# Mutating an antibody Fv against a NUDIX domain

The target, a NUDIX domain-containing protein from Verrucomicrobiota: MKRLTEYHGWVRRRGNVLLEQSHQRWRGLWILPRLLSRPLGSEPLHASEFPFTHHRITLEVFGVGEAPVAEESQRWFALDELAATPVPSPHRRALTALLGN

The starting Fv: VH: EVQLQESGPGLVKPSETLSLTCTVSGFSLSSSHISWVRQPPGKGLEWLGVMLSNGVAFYNSVFKSRLTISKDNSKNQVSLKLSSVTAADTAVYYCARYSPSSIDEMYWGQGTLVTVSS VL: DIVLTQSPDSLAVSLGERATINCRASESLTIFGHTMLHWFQQKPGQPPKLLIYRASSRASGIPDRFSGSGSRTDFTLTISSLQAEDVAVYYCHQNIDAIWTFGGGTKVEIK

Backbone model:
Amino acid sequence: MKRLTEYHGWVRRRGNVLLEQSHQRWRGLWILPRLLSRPLGSEPLHASEFPFTHHRITLEVFGVGEAPVAEESQRWFALDELAATPVPSPHRRALTALLGN
Amino acid sequence: EVQLQESGPGLVKPSETLSLTCTVSGFSLSSSHISWVRQPPGKGLEWLGVMLSNGVAFYNSVFKSRLTISKDNSKNQVSLKLSSVTAADTAVYYCARYSPSSIDEMYWGQGTLVTVSS
Amino acid sequence: DIVLTQSPDSLAVSLGERATINCRASESLTIFGHTMLHWFQQKPGQPPKLLIYRASSRASGIPDRFSGSGSRTDFTLTISSLQAEDVAVYYCHQNIDAIWTFGGGTKVEIK
Repeated sequence: MKRLTEYHGWVRRRGNVLLEQSHQRWRGLWILPRLLSRPLGSEPLHASEFPFTHHRITLEVFGVGEAPVAEESQRWFALDELAATPVPSPHRRALTALLGN
Repeated sequence: EVQLQESGPGLVKPSETLSLTCTVSGFSLSSSHISWVRQPPGKGLEWLGVMLSNGVAFYNSVFKSRLTISKDNSKNQVSLKLSSVTAADTAVYYCARYSPSSIDEMYWGQGTLVTVSS
Repeated sequence: DIVLTQSPDSLAVSLGERATINCRASESLTIFGHTMLHWFQQKPGQPPKLLIYRASSRASGIPDRFSGSGSRTDFTLTISSLQAEDVAVYYCHQNIDAIWTFGGGTKVEIK
């Protein structure tokens, strides 16, 4: 069983959440935007573990200070649209935690 | 005006593949989800799966091994194929359009009866 | 998988009287501050028709004798004064993550 850590961004704008389409795991579903590397000097806003195939994956989600222009695979979602949008369970749990108090 | 129309053969022999087409107008398949729902005579509604606006399909786990949903944006069509049918697959088949941002604007086709019989 | 359980399976109600239909979900249907439980009416030979969305909002053109209530896992559809045209089967429905589930249906008849 291999262990991996994946880093994702928490980006909000006017009540909307930025998500991206996954091109690999859960292809075509919406996930929190991937970060290329772990942000230095930052603590994650959310962390959890989940199994996938032969891996145990640690999901770490970090606040992103400025909202970037959405890349081609990314979209802004209002929360009512997001409720009916397919999101993999680990990312749905992260969204629930981050949108709660 | 938003319209959905199911079409296909009304009679399918056991063990063969049921093939249906949902033809749409008045909206873009690139901005809407299309669900397939069936209803056996005298029974409740049964969700089969969905074609998302982005071209990804999800299936009810009960049917996943026998079911394929595909779309052709240029023809305004979403297709359903259910393999290895039995009499239990006799039902009225519906397609339904919705958008996650406009849940109150859900539209259904009139349905088409498919009978599985020798 | 989310399971929706409707009760009763059928009920007979006199014209002008109240009909009450219940739907119970196997897990909370409230996500991101929105309750994703909907009600459909289906008359014989017709496709389902949306009555109530997000637990309590009436769809366009639906008479105010139809109302929905409830939260999380327990929901109710009420027809405050049953009319002859309300004879139908009623279904609760959820669509979280674009995955649909229907309740088993409740047949409403005139007593």

The site centers on a helix running from Leu79 to Ala84 and the following loop, Thr85 to Val87. A second helix contributes Arg92, Leu95, Thr96 and Leu99, and a strand adds Gly28 and Leu29. The antibody's light chain covers the helices, while its heavy chain reaches Glu81, Pro86 and the strand.

Antibody residues are marked heavy or light and numbered sequentially along each chain; unmarked residues are the target's. All structures and binding changes here come from computation, not measurement.

## Heavy phenylalanine 58 to arginine, light isoleucine 96 to valine

Heavy Phe58, in CDR-H2, rests against Leu29 and Pro86, while light Ile96, in CDR-L3, grazes Ala83. Our calculations indicate that the pair disfavors complex formation. Neither new residue can be placed reliably, so the cause is uncertain, though arginine seems ill suited to that nonpolar patch.

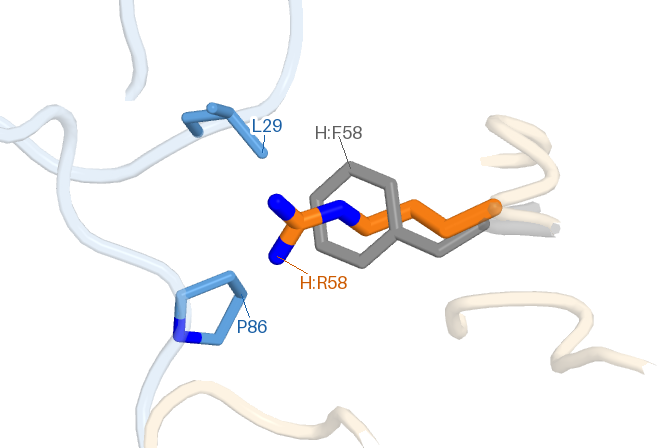
Heavy phenylalanine 58 to arginine beside Leu29 and Pro86, with the old side chain gray, the new orange and the target blue. Here and below, any dashes link polar atoms that lie close in one sampled model; the text follows the consensus of the predictions, so the two can differ.

## Light phenylalanine 32 to tryptophan

Light Phe32, in CDR-L1, lies between the helices against Leu82, Ala83, Leu95, Thr96 and Leu99. Tryptophan appears to boost predicted binding, and this becomes the working design. The indole keeps those contacts, reaches Leu79 and hydrogen-bonds to Thr96, probably filling the hydrophobic groove more completely. Elsewhere, light Ala98 gains Pro86 and light Ile31 loses Arg92.

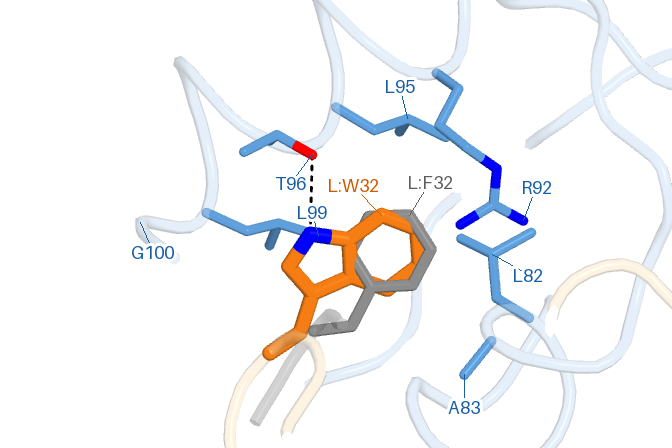
Light phenylalanine 32 to tryptophan among Leu82, Leu95, Thr96 and Leu99.

## Light histidine 34 to lysine

Light His34, also in CDR-L1, packs against Leu79 and Asp80. With lysine in place, predicted binding is reduced. Lysine touches the same residues without forming a salt bridge, and a flexible chain may fit less well than a compact ring.

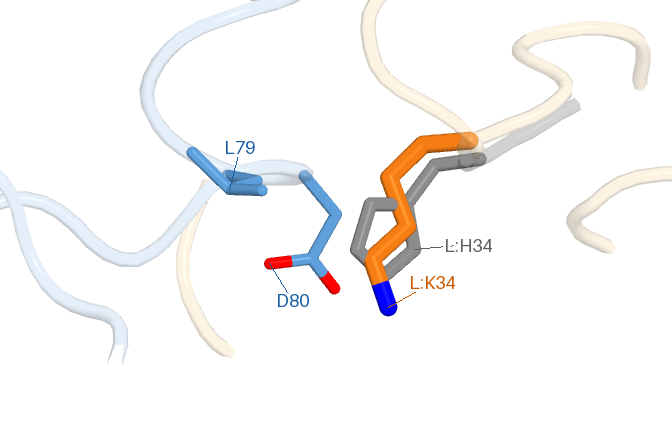
Light histidine 34 to lysine near Leu79 and Asp80.

## Light aspartate 97 to tyrosine, light alanine 98 to tyrosine

These CDR-L3 residues make backbone-to-backbone hydrogen bonds with Ala83 and Ala84, respectively. Light Asp97 also forms a salt bridge with Arg92 and bonds to the Val87 backbone, while light Ala98 touches Pro86. The double mutant is predicted to bind far more loosely than the working design. Neither tyrosine has a reliable position; perhaps the rings crowd this close backbone approach.

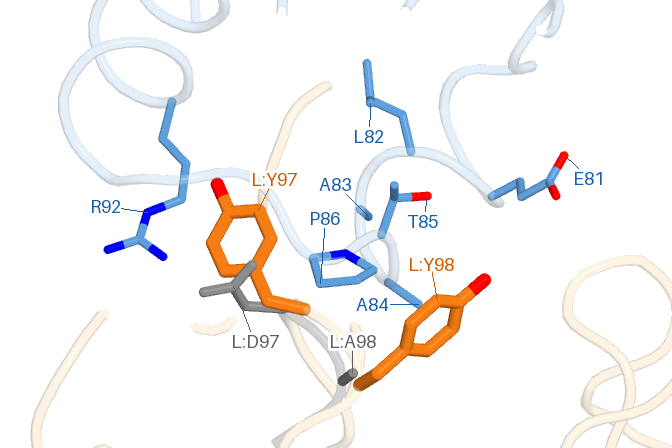
Light aspartate 97 and alanine 98 to tyrosine, near Ala83, Ala84, Pro86 and Arg92.

## Light histidine 34 to tryptophan, light isoleucine 96 to methionine

Light His34 sits on Leu79 and Asp80, and light Ile96 brushes Ala83, Ala84 and Arg92. With both replaced, binding is expected to decrease. Tryptophan finds no new partners, methionine only skims the alanines, and light Ile31 loses Ala83. Added bulk may displace CDR-L1, though either mutation could be responsible.

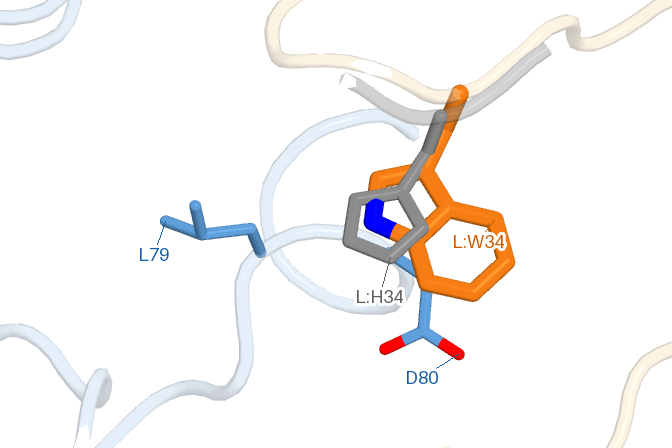
Light histidine 34 to tryptophan near Leu79 and Asp80.

## Heavy proline 100 to alanine, light histidine 34 to arginine

Heavy Pro100, in CDR-H3, contacts Glu81, and light His34 contacts Leu79 and Asp80. If both mutations are made, the working design remains by far the better predicted binder. Alanine still touches Glu81 and arginine forms a salt bridge with Asp80, but light Ile31 again loses Ala83. Removing proline may also loosen CDR-H3.

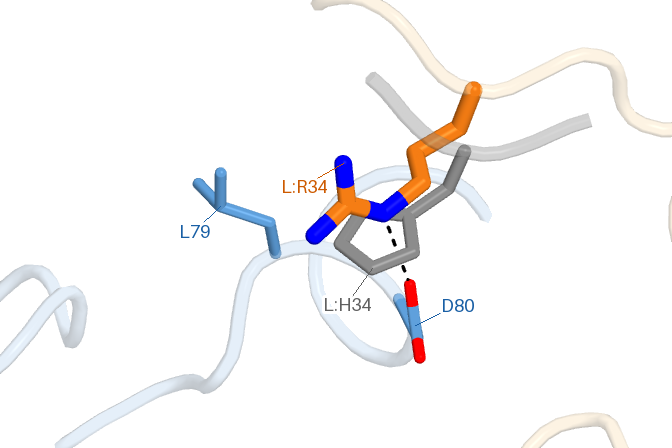
Light histidine 34 to arginine near Leu79 and Asp80.

## Heavy phenylalanine 58 to isoleucine, light asparagine 95 to leucine

Heavy Phe58 covers Leu29 and Pro86, while light Asn95, in CDR-L3, is only marginally in contact with Ala83 and Ala84. Our calculations indicate that the pair favors complex formation, and it joins the working design. Isoleucine makes no consistent target contact and leucine merely grazes Ala84, so the contacts do not explain the gain.

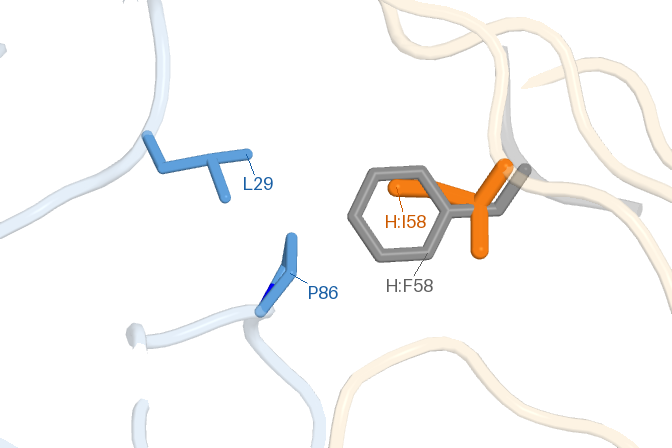
Heavy phenylalanine 58 to isoleucine beside Leu29 and Pro86.

## Light histidine 34 to arginine

This time light His34, against Leu79 and Asp80, changes alone. Arginine appears to compromise predicted binding. It keeps both contacts and adds the Asp80 salt bridge, while light Met36 loses Ala84. With lysine and tryptophan also faring worse, histidine's compact shape seems to matter more than charge pairing.

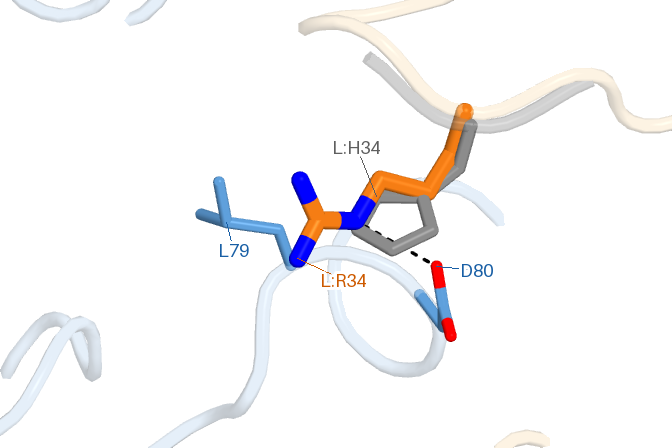
Light histidine 34 to arginine alongside Leu79 and Asp80.

## Heavy serine 101 to asparagine, light tryptophan 32 to aspartate

Heavy Ser101 touches Glu81, and light Trp32 fills the groove between the helices. With these mutations applied, predicted binding is greatly reduced. Asparagine retains Glu81. Aspartate pairs with Arg92 but keeps only Leu99 from the groove, and the salt bridge from light Arg54 to Asp80 disappears. Lost hydrophobic packing is the likeliest cause.

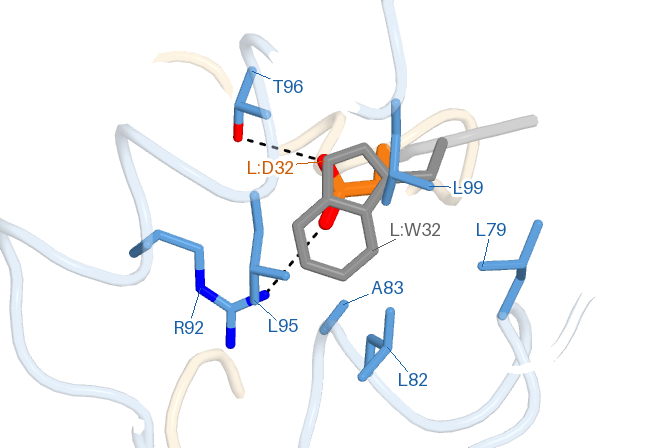
Light tryptophan 32 to aspartate among Leu79, Leu82, Arg92, Leu95 and Leu99.

## Light isoleucine 31 to glutamate

Light Ile31 packs against Ala83. The glutamate variant is predicted to bind more loosely than the working design. It trades Ala83 for a salt bridge with Arg92, and light Met36 loses Ala84. The ion pair probably fails to repay the lost packing and the cost of desolvating a carboxylate.

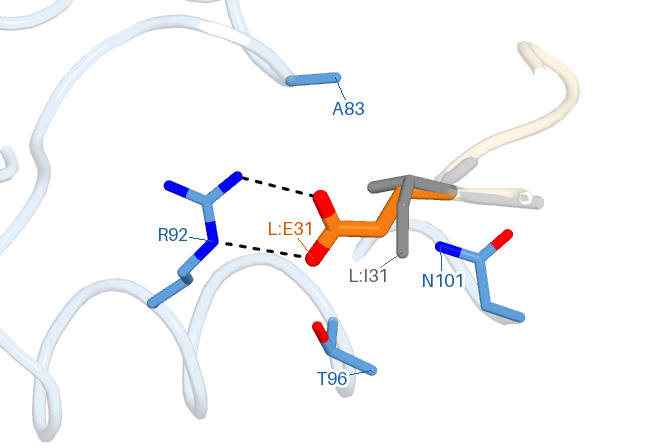
Light isoleucine 31 to glutamate near Ala83 and Arg92.

## Light threonine 30 to glycine, light aspartate 97 to threonine

Light Thr30 brushes Asn101, while light Asp97 engages Ala83, Val87 and Arg92. Once both change, binding is expected to fall sharply. Glycine has no consistent contact, and threonine keeps only the Ala83 backbone bond. Losing Arg92 and Val87 plausibly hurts, and glycine may make CDR-L1 more mobile.

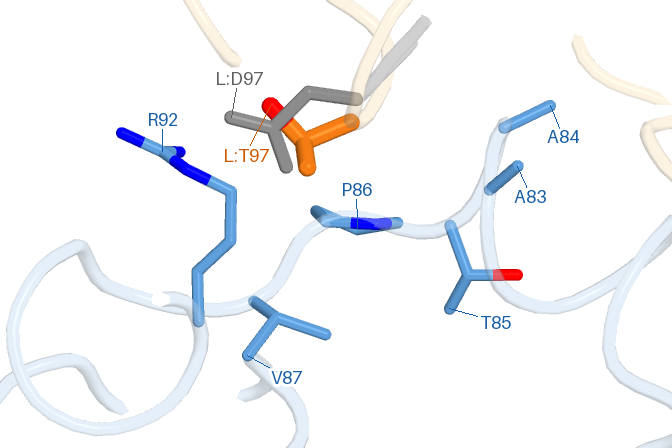
Light aspartate 97 to threonine near Ala83, Val87 and Arg92.

## Heavy proline 100 to asparagine, light aspartate 97 to tyrosine

Heavy Pro100 rests on Glu81, and light Asp97 bonds to Ala83, Val87 and Arg92. If these mutations go ahead, the working design stays the better predicted binder. Asparagine adds hydrogen bonds to Thr85 and the Ala84 backbone. Tyrosine keeps the Ala83 bond but only packs against Val87 and Arg92. Light Trp32 exchanges Thr96 for the Gly100 backbone, and heavy Ser101 loses Glu81. The new bonds apparently do not offset these losses.

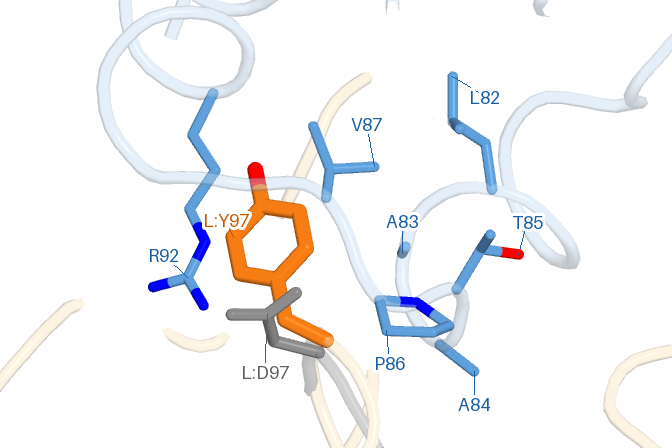
Light aspartate 97 to tyrosine near Ala83, Val87 and Arg92.

## Heavy asparagine 54 to aspartate, heavy proline 100 to threonine

Heavy Asn54, in CDR-H2, hydrogen-bonds to the Gly28 backbone, and heavy Pro100 touches Glu81. Our calculations indicate that this combination disfavors the complex. Aspartate bonds to Gln21 instead, perhaps because it lacks the amide's hydrogen-bond donor. Threonine bonds to Glu81 and touches Ala84, but heavy Ser101 loses Glu81 and light Met36 loses Ala84. Either mutation may carry the cost.

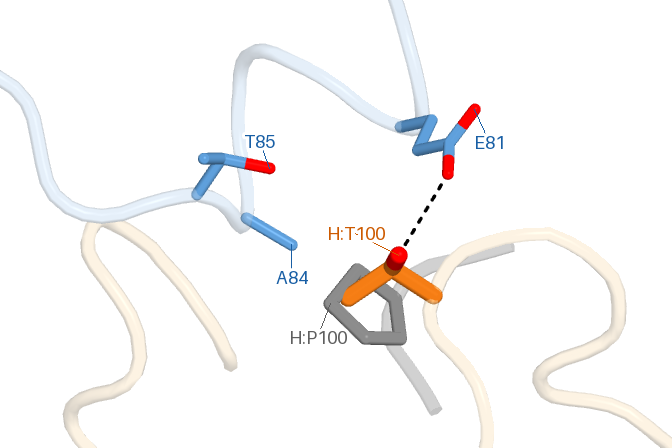
Heavy proline 100 to threonine near Glu81, Ala84 and Thr85.

## Heavy asparagine 54 to methionine, light leucine 95 to valine

Heavy Asn54 holds the Gly28 backbone, while light Leu95 grazes Ala84. Together, the mutations appear to weaken predicted binding. Methionine only skims Gln21, Gly28 and Trp30, valine still grazes Ala84, and light Trp32 loses its Thr96 bond. Giving up the Gly28 bond is a plausible contributor.

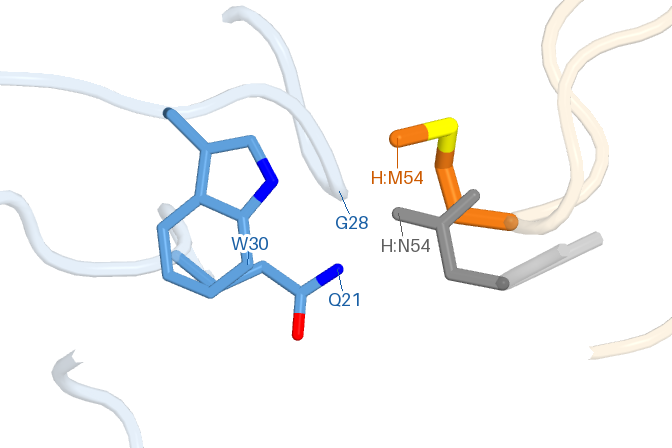
Heavy asparagine 54 to methionine near Gln21, Gly28 and Trp30.

## Heavy isoleucine 58 to leucine, light threonine 30 to valine

Heavy Ile58 has no consistent partner, and light Thr30 brushes Asn101. With both mutations applied, predicted binding is roughly maintained, and the working design stands. Leucine reaches Pro86 and valine still brushes Asn101, suggesting that these peripheral positions tolerate similarly sized side chains.

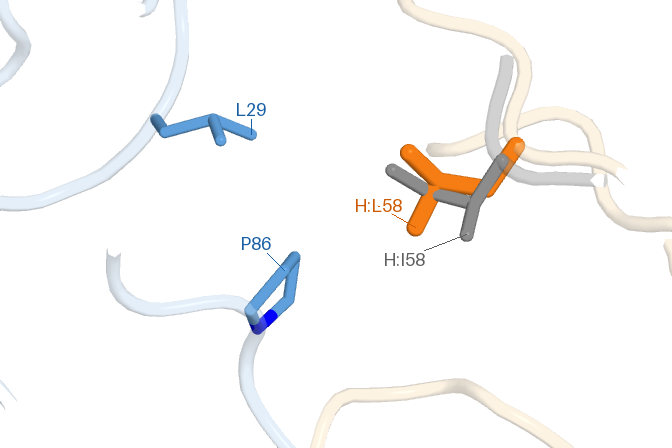
Heavy isoleucine 58 to leucine beside Leu29 and Pro86.

## Light isoleucine 96 to leucine, light aspartate 97 to leucine

Light Ile96 skims Ala83, Ala84 and Arg92, next to light Asp97 and its bonds to Ala83, Val87 and Arg92. This design is predicted to be a much looser binder. Light Leu96 grazes only Ala83, and light Ile31 regains Arg92. Light Leu97 keeps the Ala83 backbone bond and packs against Thr85 and Arg92, but probably leaves the arginine short of a polar partner.

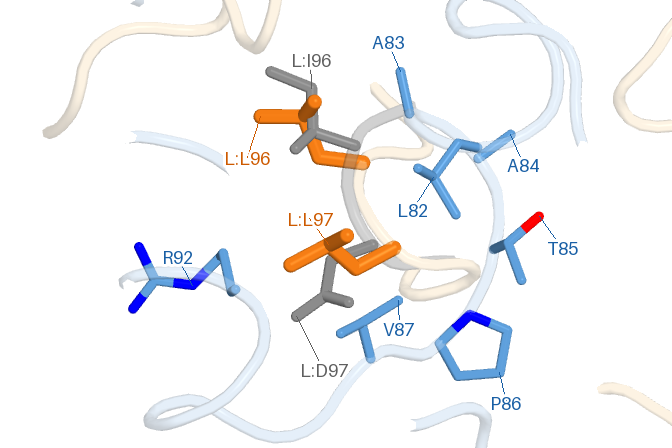
Light isoleucine 96 and aspartate 97 to leucine, near Ala83, Thr85 and Arg92.

## Heavy asparagine 54 to glutamine, light aspartate 97 to asparagine

Heavy Asn54 bonds to the Gly28 backbone, and light Asp97 to Ala83, Val87 and Arg92. With both replaced, binding is expected to increase, and this becomes the working design. Glutamine preserves the Gly28 bond, and nearby heavy Val56 gains Leu29. Asparagine keeps Ala83 and hydrogen-bonds to Arg92, so the salt bridge seems dispensable. The Val87 bond goes, as do the light Trp32 bond to Thr96 and the light Met36 contact with Ala84. The contacts do not clearly explain the gain, and neither mutation can be credited alone.

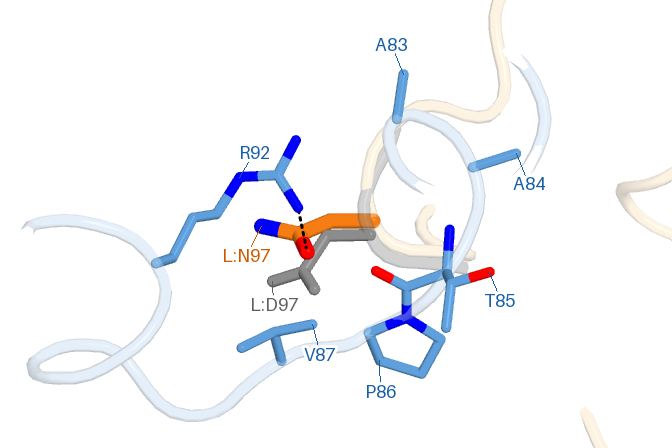
Light aspartate 97 to asparagine near Ala83, Val87 and Arg92.

## The final design and what the target wants

The best design carries heavy Gln54 and Ile58 with light Trp32, Leu95 and Asn97: VH: EVQLQESGPGLVKPSETLSLTCTVSGFSLSSSHISWVRQPPGKGLEWLGVMLSQGVAIYNSVFKSRLTISKDNSKNQVSLKLSSVTAADTAVYYCARYSPSSIDEMYWGQGTLVTVSS VL: DIVLTQSPDSLAVSLGERATINCRASESLTIWGHTMLHWFQQKPGQPPKLLIYRASSRASGIPDRFSGSGSRTDFTLTISSLQAEDVAVYYCHQLINAIWTFGGGTKVEIK

It is predicted to bind far better than the starting Fv, with a confidently modelled interface. In this model, heavy Ile58 does reach Pro86, light Leu95 packs against Ala84, and light Thr30 and Trp32 make backbone hydrogen bonds with Asn101.

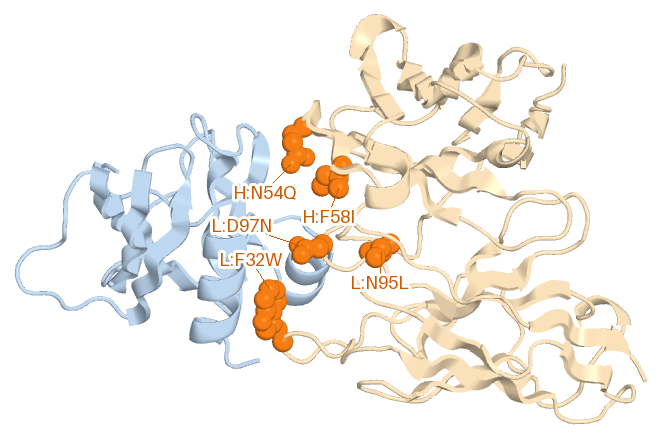
The final complex, with the target pale blue, the antibody pale orange and the mutated side chains as orange spheres.

The predictions favor a large aromatic at light 32, in the groove lined by Leu79, Leu82, Leu95 and Leu99; tryptophan there is the only gain isolated to one mutation. Around it, they favor nonpolar light Ile31 on Ala83, compact light His34 on Leu79 and Asp80, and light Arg54 paired with Asp80.

In CDR-L3, they favor backbone bonds to Ala83 and Ala84, with a small light Ala98 and an asparagine or aspartate at light 97 bonding to Arg92. On the heavy chain, the preferred designs have an amide at 54 for the Gly28 backbone, isoleucine or leucine at 58 near Pro86, and proline at 100, although these preferences rest on paired mutations.

They disfavor bulky or nonpolar replacements at light 97 and charges introduced into CDR-L1, where every design that gains a salt bridge is predicted to bind less well.